# Substitutions in a nanobody against Serratia YdgT

The target was YdgT, a small transcription modulator from Serratia. Its modelled binding site was mostly helical, mixed charged and hydrophobic side chains, and extended to the end of the chain.

Target sequence: MTDTFDYLMTFRKCSSLDSVEKVYDKLNYSIDNDIEISNMYRAADHRRAELVAGKLFDLGKVPKTLWAQVF

Starting nanobody (VHH) sequence: AVQLQASGGGFVQPGGSLRLSCAASGFGFSLFQMGWFRQAPGKEREFVSYINLDGDITYYADSVKGRFTISRDNSKNTVYLQMNSLRAEDTATYYCAKTRSQLFLNVESSVDYWGQGTQVTVSS

In silico complex, binder last:
Amino acid sequence: MTDTFDYLMTFRKCSSLDSVEKVYDKLNYSIDNDIEISNMYRAADHRRAELVAGKLFDLGKVPKTLWAQVF
Amino acid sequence: AVQLQASGGGFVQPGGSLRLSCAASGFGFSLFQMGWFRQAPGKEREFVSYINLDGDITYYADSVKGRFTISRDNSKNTVYLQMNSLRAEDTATYYCAKTRSQLFLNVESSVDYWGQGTQVTVSS
Repeated sequence: MTDTFDYLMTFRKCSSLDSVEKVYDKLNYSIDNDIEISNMYRAADHRRAELVAGKLFDLGKVPKTLWAQVF
Repeated sequence: AVQLQASGGGFVQPGGSLRLSCAASGFGFSLFQMGWFRQAPGKEREFVSYINLDGDITYYADSVKGRFTISRDNSKNTVYLQMNSLRAEDTATYYCAKTRSQLFLNVESSVDYWGQGTQVTVSS
């Protein structure tokens, strides 16, 4: 079972939001397990937050003020 | 196959109420957040509301805040939208959505799967 941390290490290779979404699209279609998709999903979101903030966070430590952005 | 079946739309007078339901199947519903979007004739689809997997974190578009309430029942694989104090500008097709992000709530590109819509018409 690939966990959220493992997926985060994959997403941390991405240096832009566009590259995160390309990796997300590939993984979302290739994973056939709902728990692994959920783990991957959370890792992608974590990396999106890191790229928006311009810094790394440990899992569970993304400041709550970064979430729920509306354009 | 992911399926999202929205229902509960109809015709209602201004100031009235409706409750929309969205029954989900084909995925681990309790593991994902959900959202509602709407599209009025001649307009782009717009964000209405978001709810996280546990139901304890919600967000609303400013135009519906205080009037609409999103909720979910994970035992029934269903998300709801209670719409109160309805106005003519709420007339739209309402879509439930399985979203990929709790960071970017109001963009269509954050939606992995769309439900079929249910029509809400608010007219005197």

All structures and outcomes here were computed, and none was confirmed by experiment. Each design made one substitution in the binder and was compared with the reference, the best design up to that point. Residues are numbered sequentially along each chain, not by an antibody scheme.

1. Asp112 to Thr changed a CDR3 residue that lay against target Tyr24 and hydrogen-bonded to it. With Thr present, the binder's hold was predicted to loosen, and the starting design remained the reference. No reliable pose emerged, so loss of the hydrogen bond was only a possible cause.

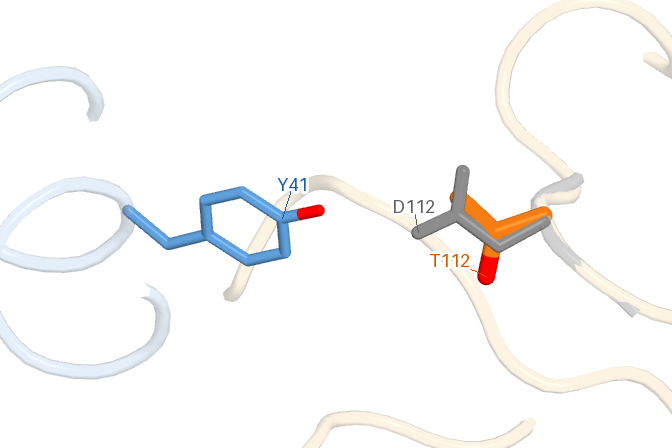
Asp112 (gray) to Thr (orange), with target Tyr41 (blue) and the old binder laid onto the new pose. Here and below, any dashes link polar atoms that lie close in one sampled model; only those that persist from model to model count as bonds in the text.

2. Gly28 to Thr added a side chain in CDR1, where the backbone hydrogen-bonded to target Asp34. It appeared inconsequential for predicted binding and was not kept. Thr added packing and its own hydrogen bond to Asp34, but binder Gln33 lost its bond to target Tyr41, perhaps cancelling the gain.

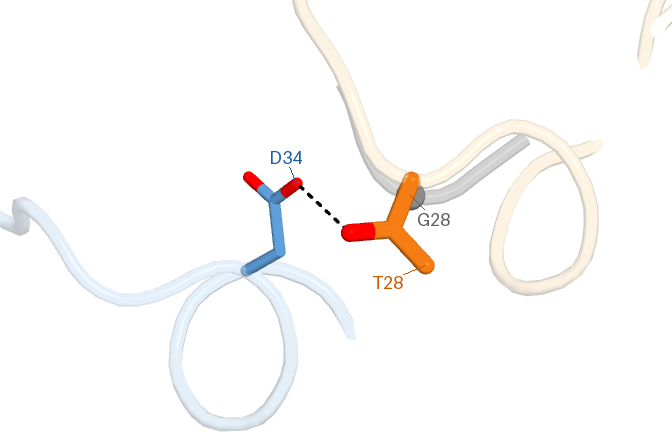
Gly28 to Thr, with target Asp34.

3. Asn106 to Arg replaced a CDR3 residue that touched target Val70 and Phe71 and hydrogen-bonded to the Phe71 backbone. The variant was expected to bind more avidly and became the reference. Arg106 rested against Phe71, and both it and binder Leu103 formed backbone-to-backbone hydrogen bonds with that residue, while CDR3 gave up such bonds to target Ala68 and Gln69. This shift in pairing toward the target's C-terminus may have explained the gain.

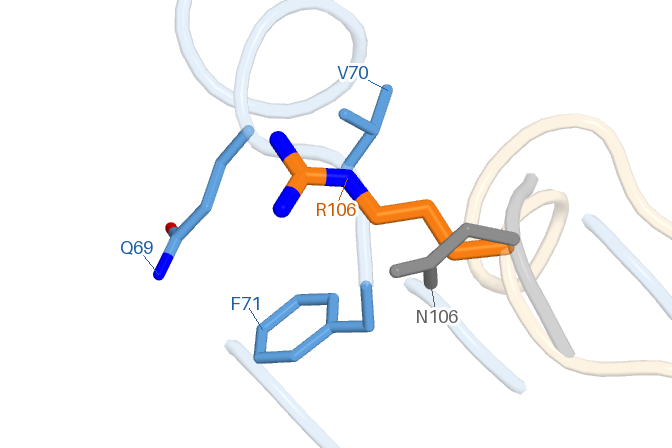
Asn106 to Arg, with target Gln69, Val70 and Phe71.

4. Gly28 to Thr, at the position whose backbone bonded to target Asp34, was tried again alongside Arg106. It probably improved binding, according to the prediction, and was carried forward. Thr made the same contacts as in design 2, and this time binder Phe32 also reached Asp34. The value of a substitution seemed to depend on the rest of the interface.

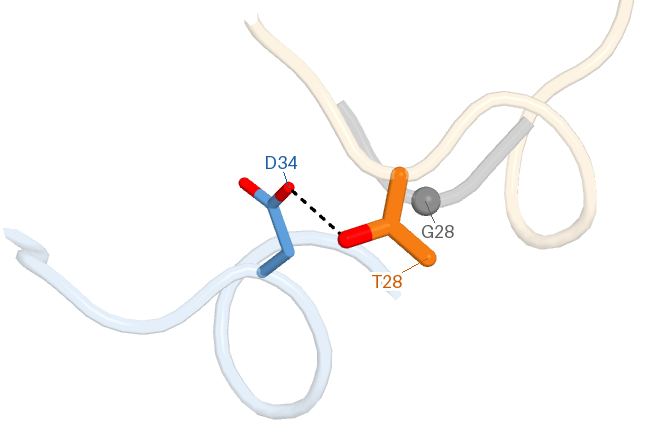
Gly28 to Thr, beside target Asp34.

5. Arg106 to Val put a short, branched residue where Arg had packed and paired backbones with target Phe71. With Val present, the modelled hold loosened greatly, and Arg stayed. Branching near the backbone may have disturbed the pairing, but the pose was too uncertain to tell.

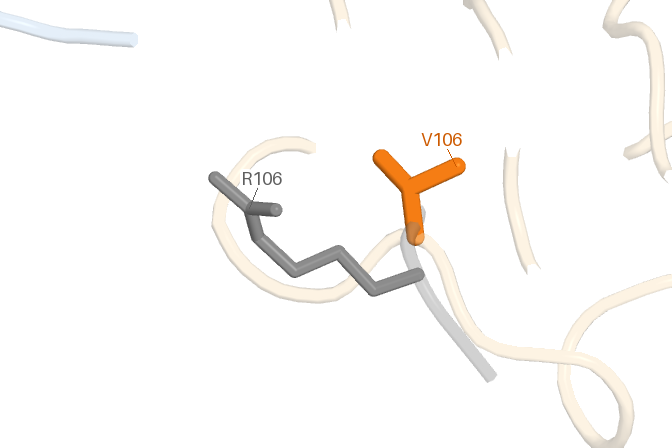
Arg106 to Val, with the old binder laid onto the new pose and no target residue near enough to draw.

6. Arg106 to Ser placed a small polar residue at the same contact with target Phe71. It appeared highly detrimental to predicted binding and was dropped. Ser lost Phe71 and only grazed target Val70, suggesting that the long Arg side chain helped hold the backbone in place for pairing.

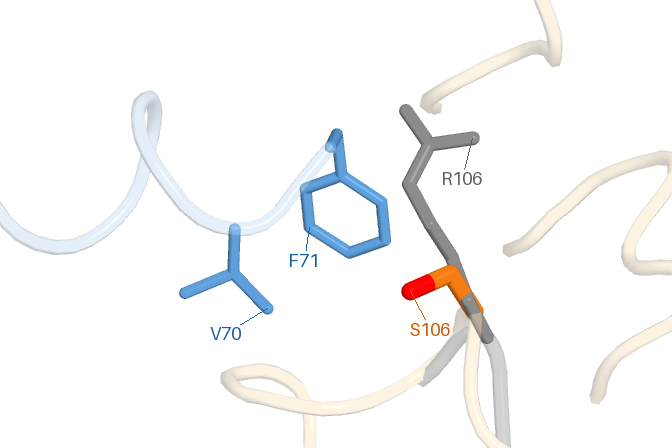
Arg106 to Ser, with target Val70 and Phe71.

7. Arg100 to Tyr replaced a CDR3 residue that formed salt bridges with target Glu21 and Asp25 and leaned on target Tyr24. The variant was expected to bind far less avidly than the reference and was set aside. No dependable pose was found, plausibly because a neutral ring could not replace the charge pairing.

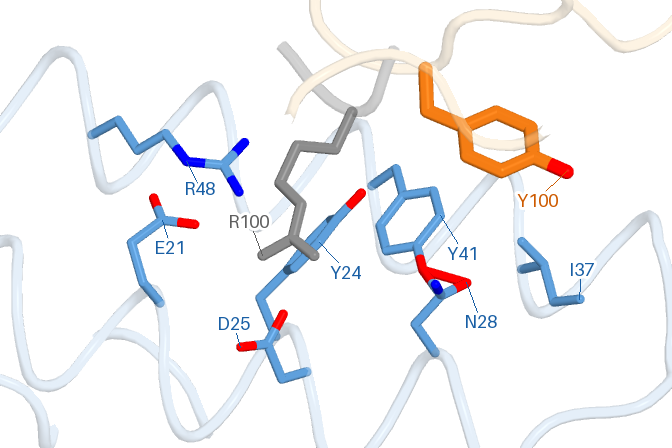
Arg100 to Tyr, with target residues including Glu21, Tyr24, Asp25 and Arg48.

8. Ser101 to Asp altered a CDR3 residue that hydrogen-bonded to target Asp45. By the prediction, it probably impaired binding severely, so Ser stayed. The complex could not be modelled with confidence, but repulsion between neighboring carboxylates was a likely cause.

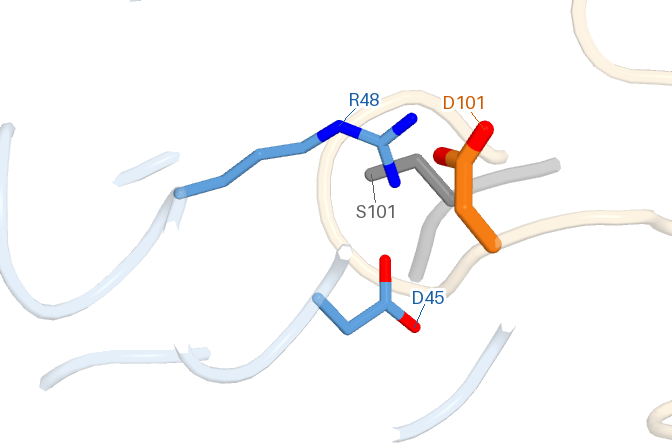
Ser101 to Asp, with target Asp45 and Arg48.

9. Phe104 to Leu removed a CDR3 ring nestled among target Leu17, Arg48, Val52 and Phe71. With Leu present, the hold was predicted to loosen sharply, and the reference stood. Of those partners, Leu kept only Arg48. Although hydrophobic, it seemed too small to span the patch.

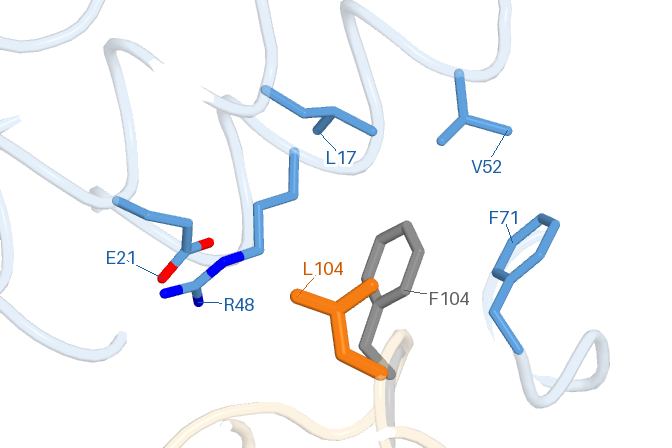
Phe104 to Leu, with target Leu17, Glu21, Arg48, Val52 and Phe71.

10. Thr28 to Asn exchanged a residue that touched target Asp34 and hydrogen-bonded to it through both backbone and side chain. It appeared detrimental to computed binding, so Thr was retained. Asn kept the packing and backbone bond, but the side-chain bond disappeared, as did binder Phe32's contact with Asp34. The Thr hydroxyl was probably better placed for the carboxylate than the longer amide.

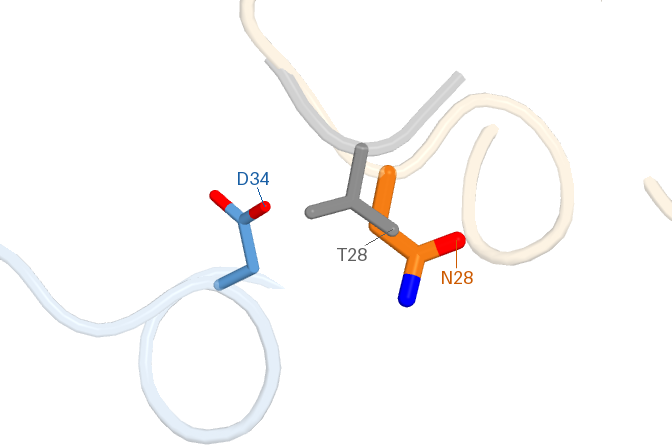
Thr28 to Asn, with target Asp34.

11. Leu31 to Thr changed a CDR1 residue that lay against target Asp34 and Ile35 and made a backbone hydrogen bond to target Tyr41. The variant was expected to bind much less avidly than the reference and was not kept. Its pose was unresolved, though a shorter, more polar side chain might have covered Ile35 poorly.

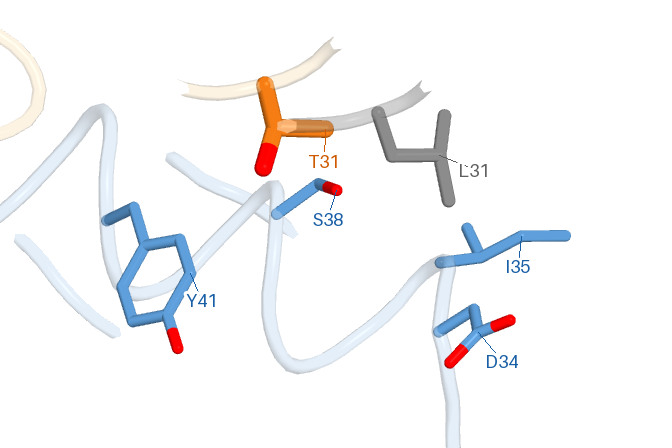
Leu31 to Thr, with target Asp34, Ile35, Ser38 and Tyr41.

12. Leu53 to Asp introduced a negative charge at a CDR2 position that had no consistent contact with the target. It probably improved binding greatly, as modelled, and this design became the reference. Asp53 formed a salt bridge with target Arg42, so the gain likely came from giving a previously idle position a partner of opposite charge.

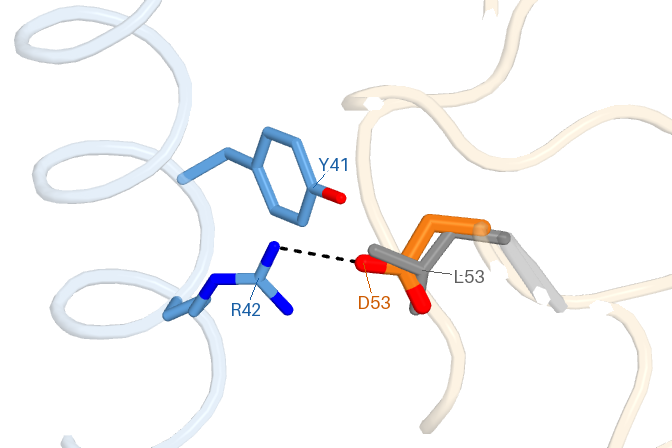
Leu53 to Asp, with target Tyr41 and Arg42.

13. Phe32 to Leu replaced a CDR1 ring that sat against target Asp34, Ile37 and Tyr41. With Leu present, the computed hold loosened markedly, and Phe stayed. Leu made no lasting contact, suggesting that the ring's reach was needed. Binder Phe27 picked up contacts with Asp34 and Ile37 but evidently did not compensate.

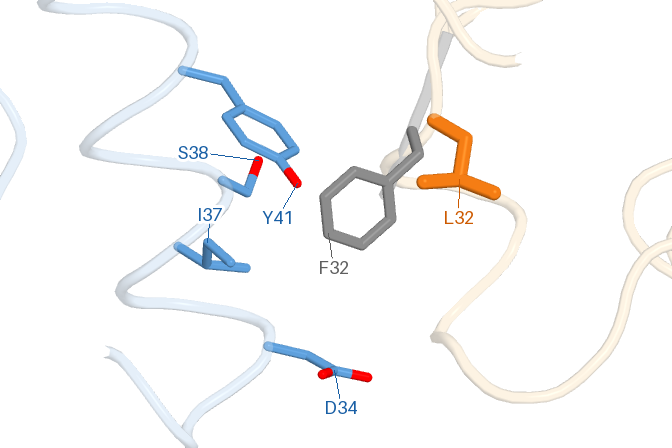
Phe32 to Leu, with target Asp34, Ile37, Ser38 and Tyr41.

14. Leu103 to Tyr enlarged a CDR3 residue that fitted among target Arg48, Ala49, Trp67 and Phe71, its backbone bonded to target Asp45 and Phe71. It appeared strongly detrimental to predicted binding and was dropped. Tyr reached target Val70 but lost Ala49 and the backbone bonds, while binder Phe104 lost target Val52 and Phe71. The bulkier ring probably displaced this stretch of the loop.

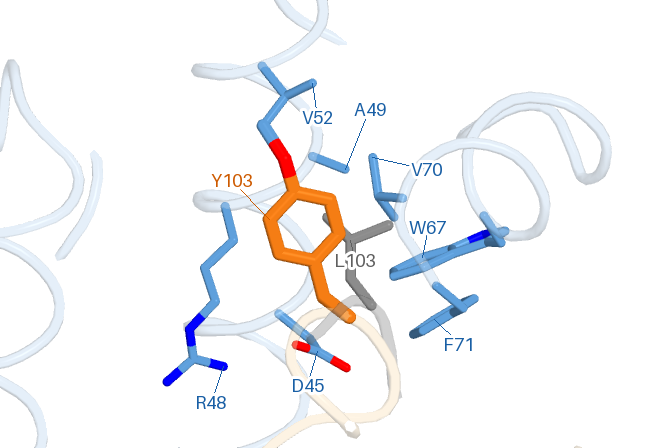
Leu103 to Tyr, with target Asp45, Arg48, Ala49, Val52, Trp67, Val70 and Phe71.

15. Leu31 to Asn put a polar side chain of similar size where Leu had touched target Asp34 and Ile35. The variant was expected to bind far less avidly, leaving the reference unchanged. Asn left those residues and hydrogen-bonded to target Ser38 instead. Together with design 11, this suggested that nonpolar packing mattered more here than a new polar bond.

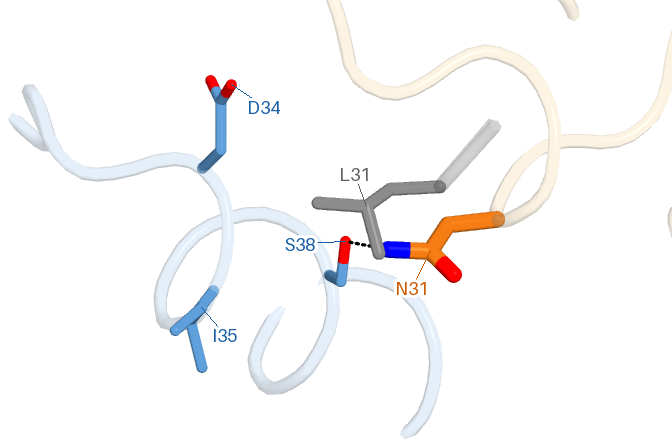
Leu31 to Asn, with target Asp34, Ile35 and Ser38.

16. Asp53 to Tyr swapped the salt-bridge partner of target Arg42 for an aromatic residue. By the prediction, it probably impaired binding greatly, so Asp was kept. Tyr only brushed Arg42. Since neither Leu nor Tyr engaged it well, charge rather than bulk seemed to count.

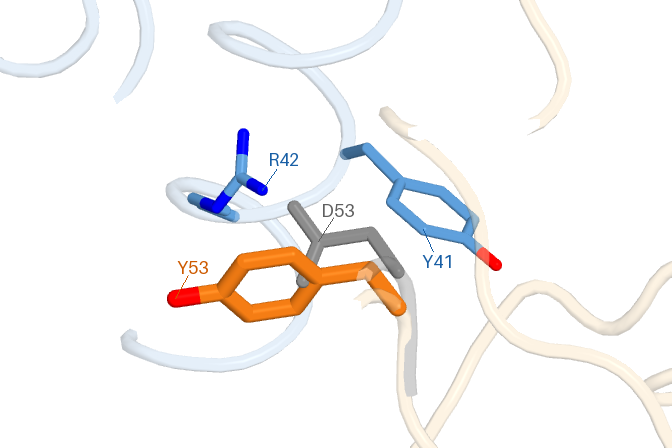
Asp53 to Tyr, with target Tyr41 and Arg42.

17. Phe104 to Tyr added a hydroxyl to the ring lying among target Leu17, Arg48, Val52 and Phe71. With Tyr present, the hold was predicted to loosen greatly, and Phe was retained. The ring kept Leu17 and Arg48 and met target Glu21, but lost Val52 and Phe71. The hydroxyl may have drawn it from the hydrophobic patch toward more polar surroundings.

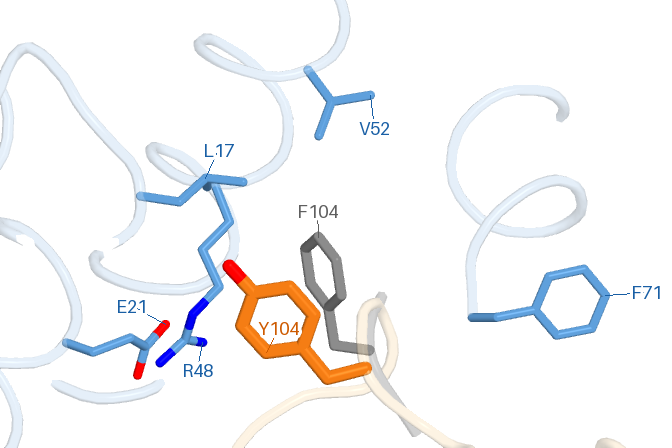
Phe104 to Tyr, with target Leu17, Glu21, Arg48, Val52 and Phe71.

18. Arg100 to Lys changed the shape of the positive side chain that bridged target Glu21 and Asp25. It appeared highly detrimental to modelled binding and was not adopted. Lys still paired with Glu21 and touched target Tyr24, but lost Asp25. Charge alone seemed insufficient, probably because spanning these acids required the broad guanidinium group of Arg.

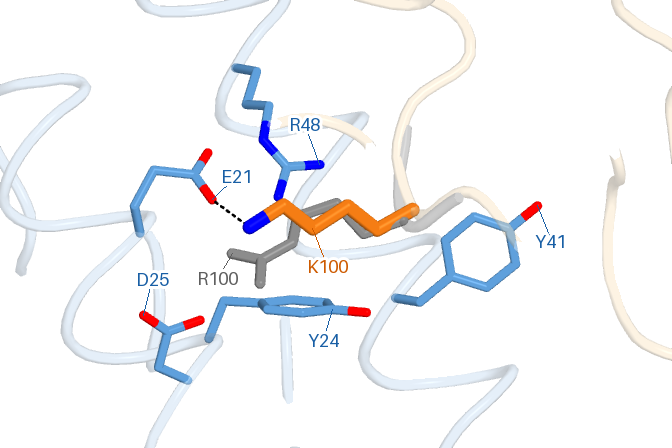
Arg100 to Lys, with target Glu21, Tyr24, Asp25, Tyr41 and Arg48.

19. Tyr59 to Val shortened a CDR2 side chain that rested on target Val70. The variant was expected to bind about as well as the reference, which was retained. Val made only glancing contact with Val70, suggesting that this packing had contributed little.

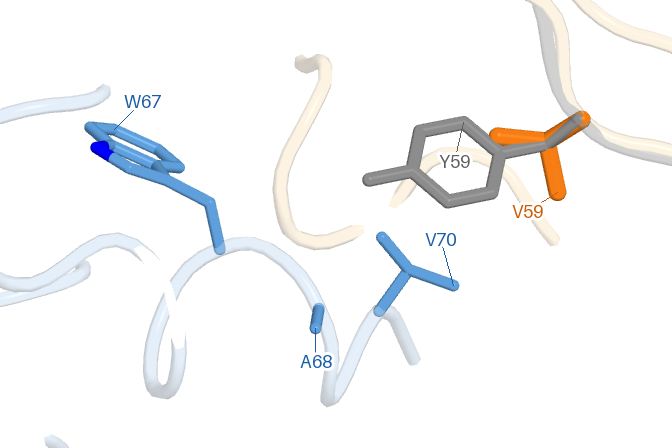
Tyr59 to Val, with target Trp67, Ala68 and Val70.

The best overall was design 12, which combined Gly28 to Thr, Leu53 to Asp and Asn106 to Arg. It was predicted to bind far better than the starting design, and its interface was modelled with confidence.

Final sequence: AVQLQASGGGFVQPGGSLRLSCAASGFTFSLFQMGWFRQAPGKEREFVSYINDDGDITYYADSVKGRFTISRDNSKNTVYLQMNSLRAEDTATYYCAKTRSQLFLRVESSVDYWGQGTQVTVSS

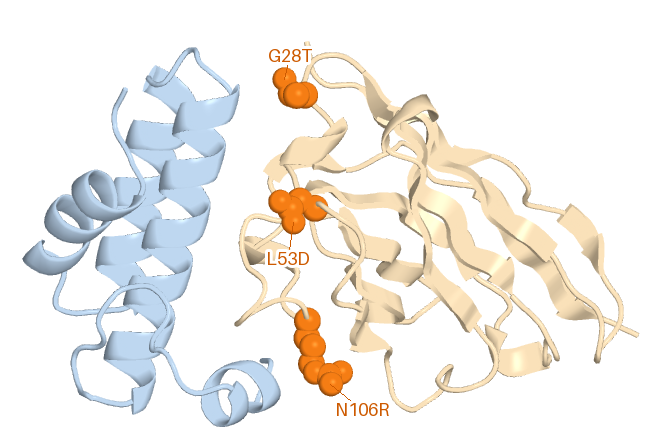
The whole final complex, with the target in pale blue, the binder in pale orange and the side chains that differ from the start as orange spheres.

Against this target, the predictions favored closely matched polar groups on the binder: Arg100 across target Glu21 and Asp25, Asp53 opposite target Arg42, and the small hydroxyl residues Ser101 and Thr28 beside target Asp45 and Asp34, respectively. They also favored Arg106, with CDR3 backbone pairing to target Phe71, and Thr28 helped only once Arg106 was present. Binder Asp112 was preferred over Thr beside target Tyr24, whereas position 59 tolerated a smaller residue.

At the binder's hydrophobic positions, the predictions favored particular shapes: Leu31 against target Ile35, Phe32 against target Ile37 and Tyr41, Leu103 beside target Ala49 and Trp67, and Phe104 across target Leu17, Val52 and Phe71. They argued against shrinking either ring, enlarging Leu103, adding polarity at 31 or 104, shortening Arg106, disturbing the salt bridges or placing an acid next to target Asp45. Even the usually conservative exchanges of Arg100 to Lys and Phe104 to Tyr carried large predicted costs.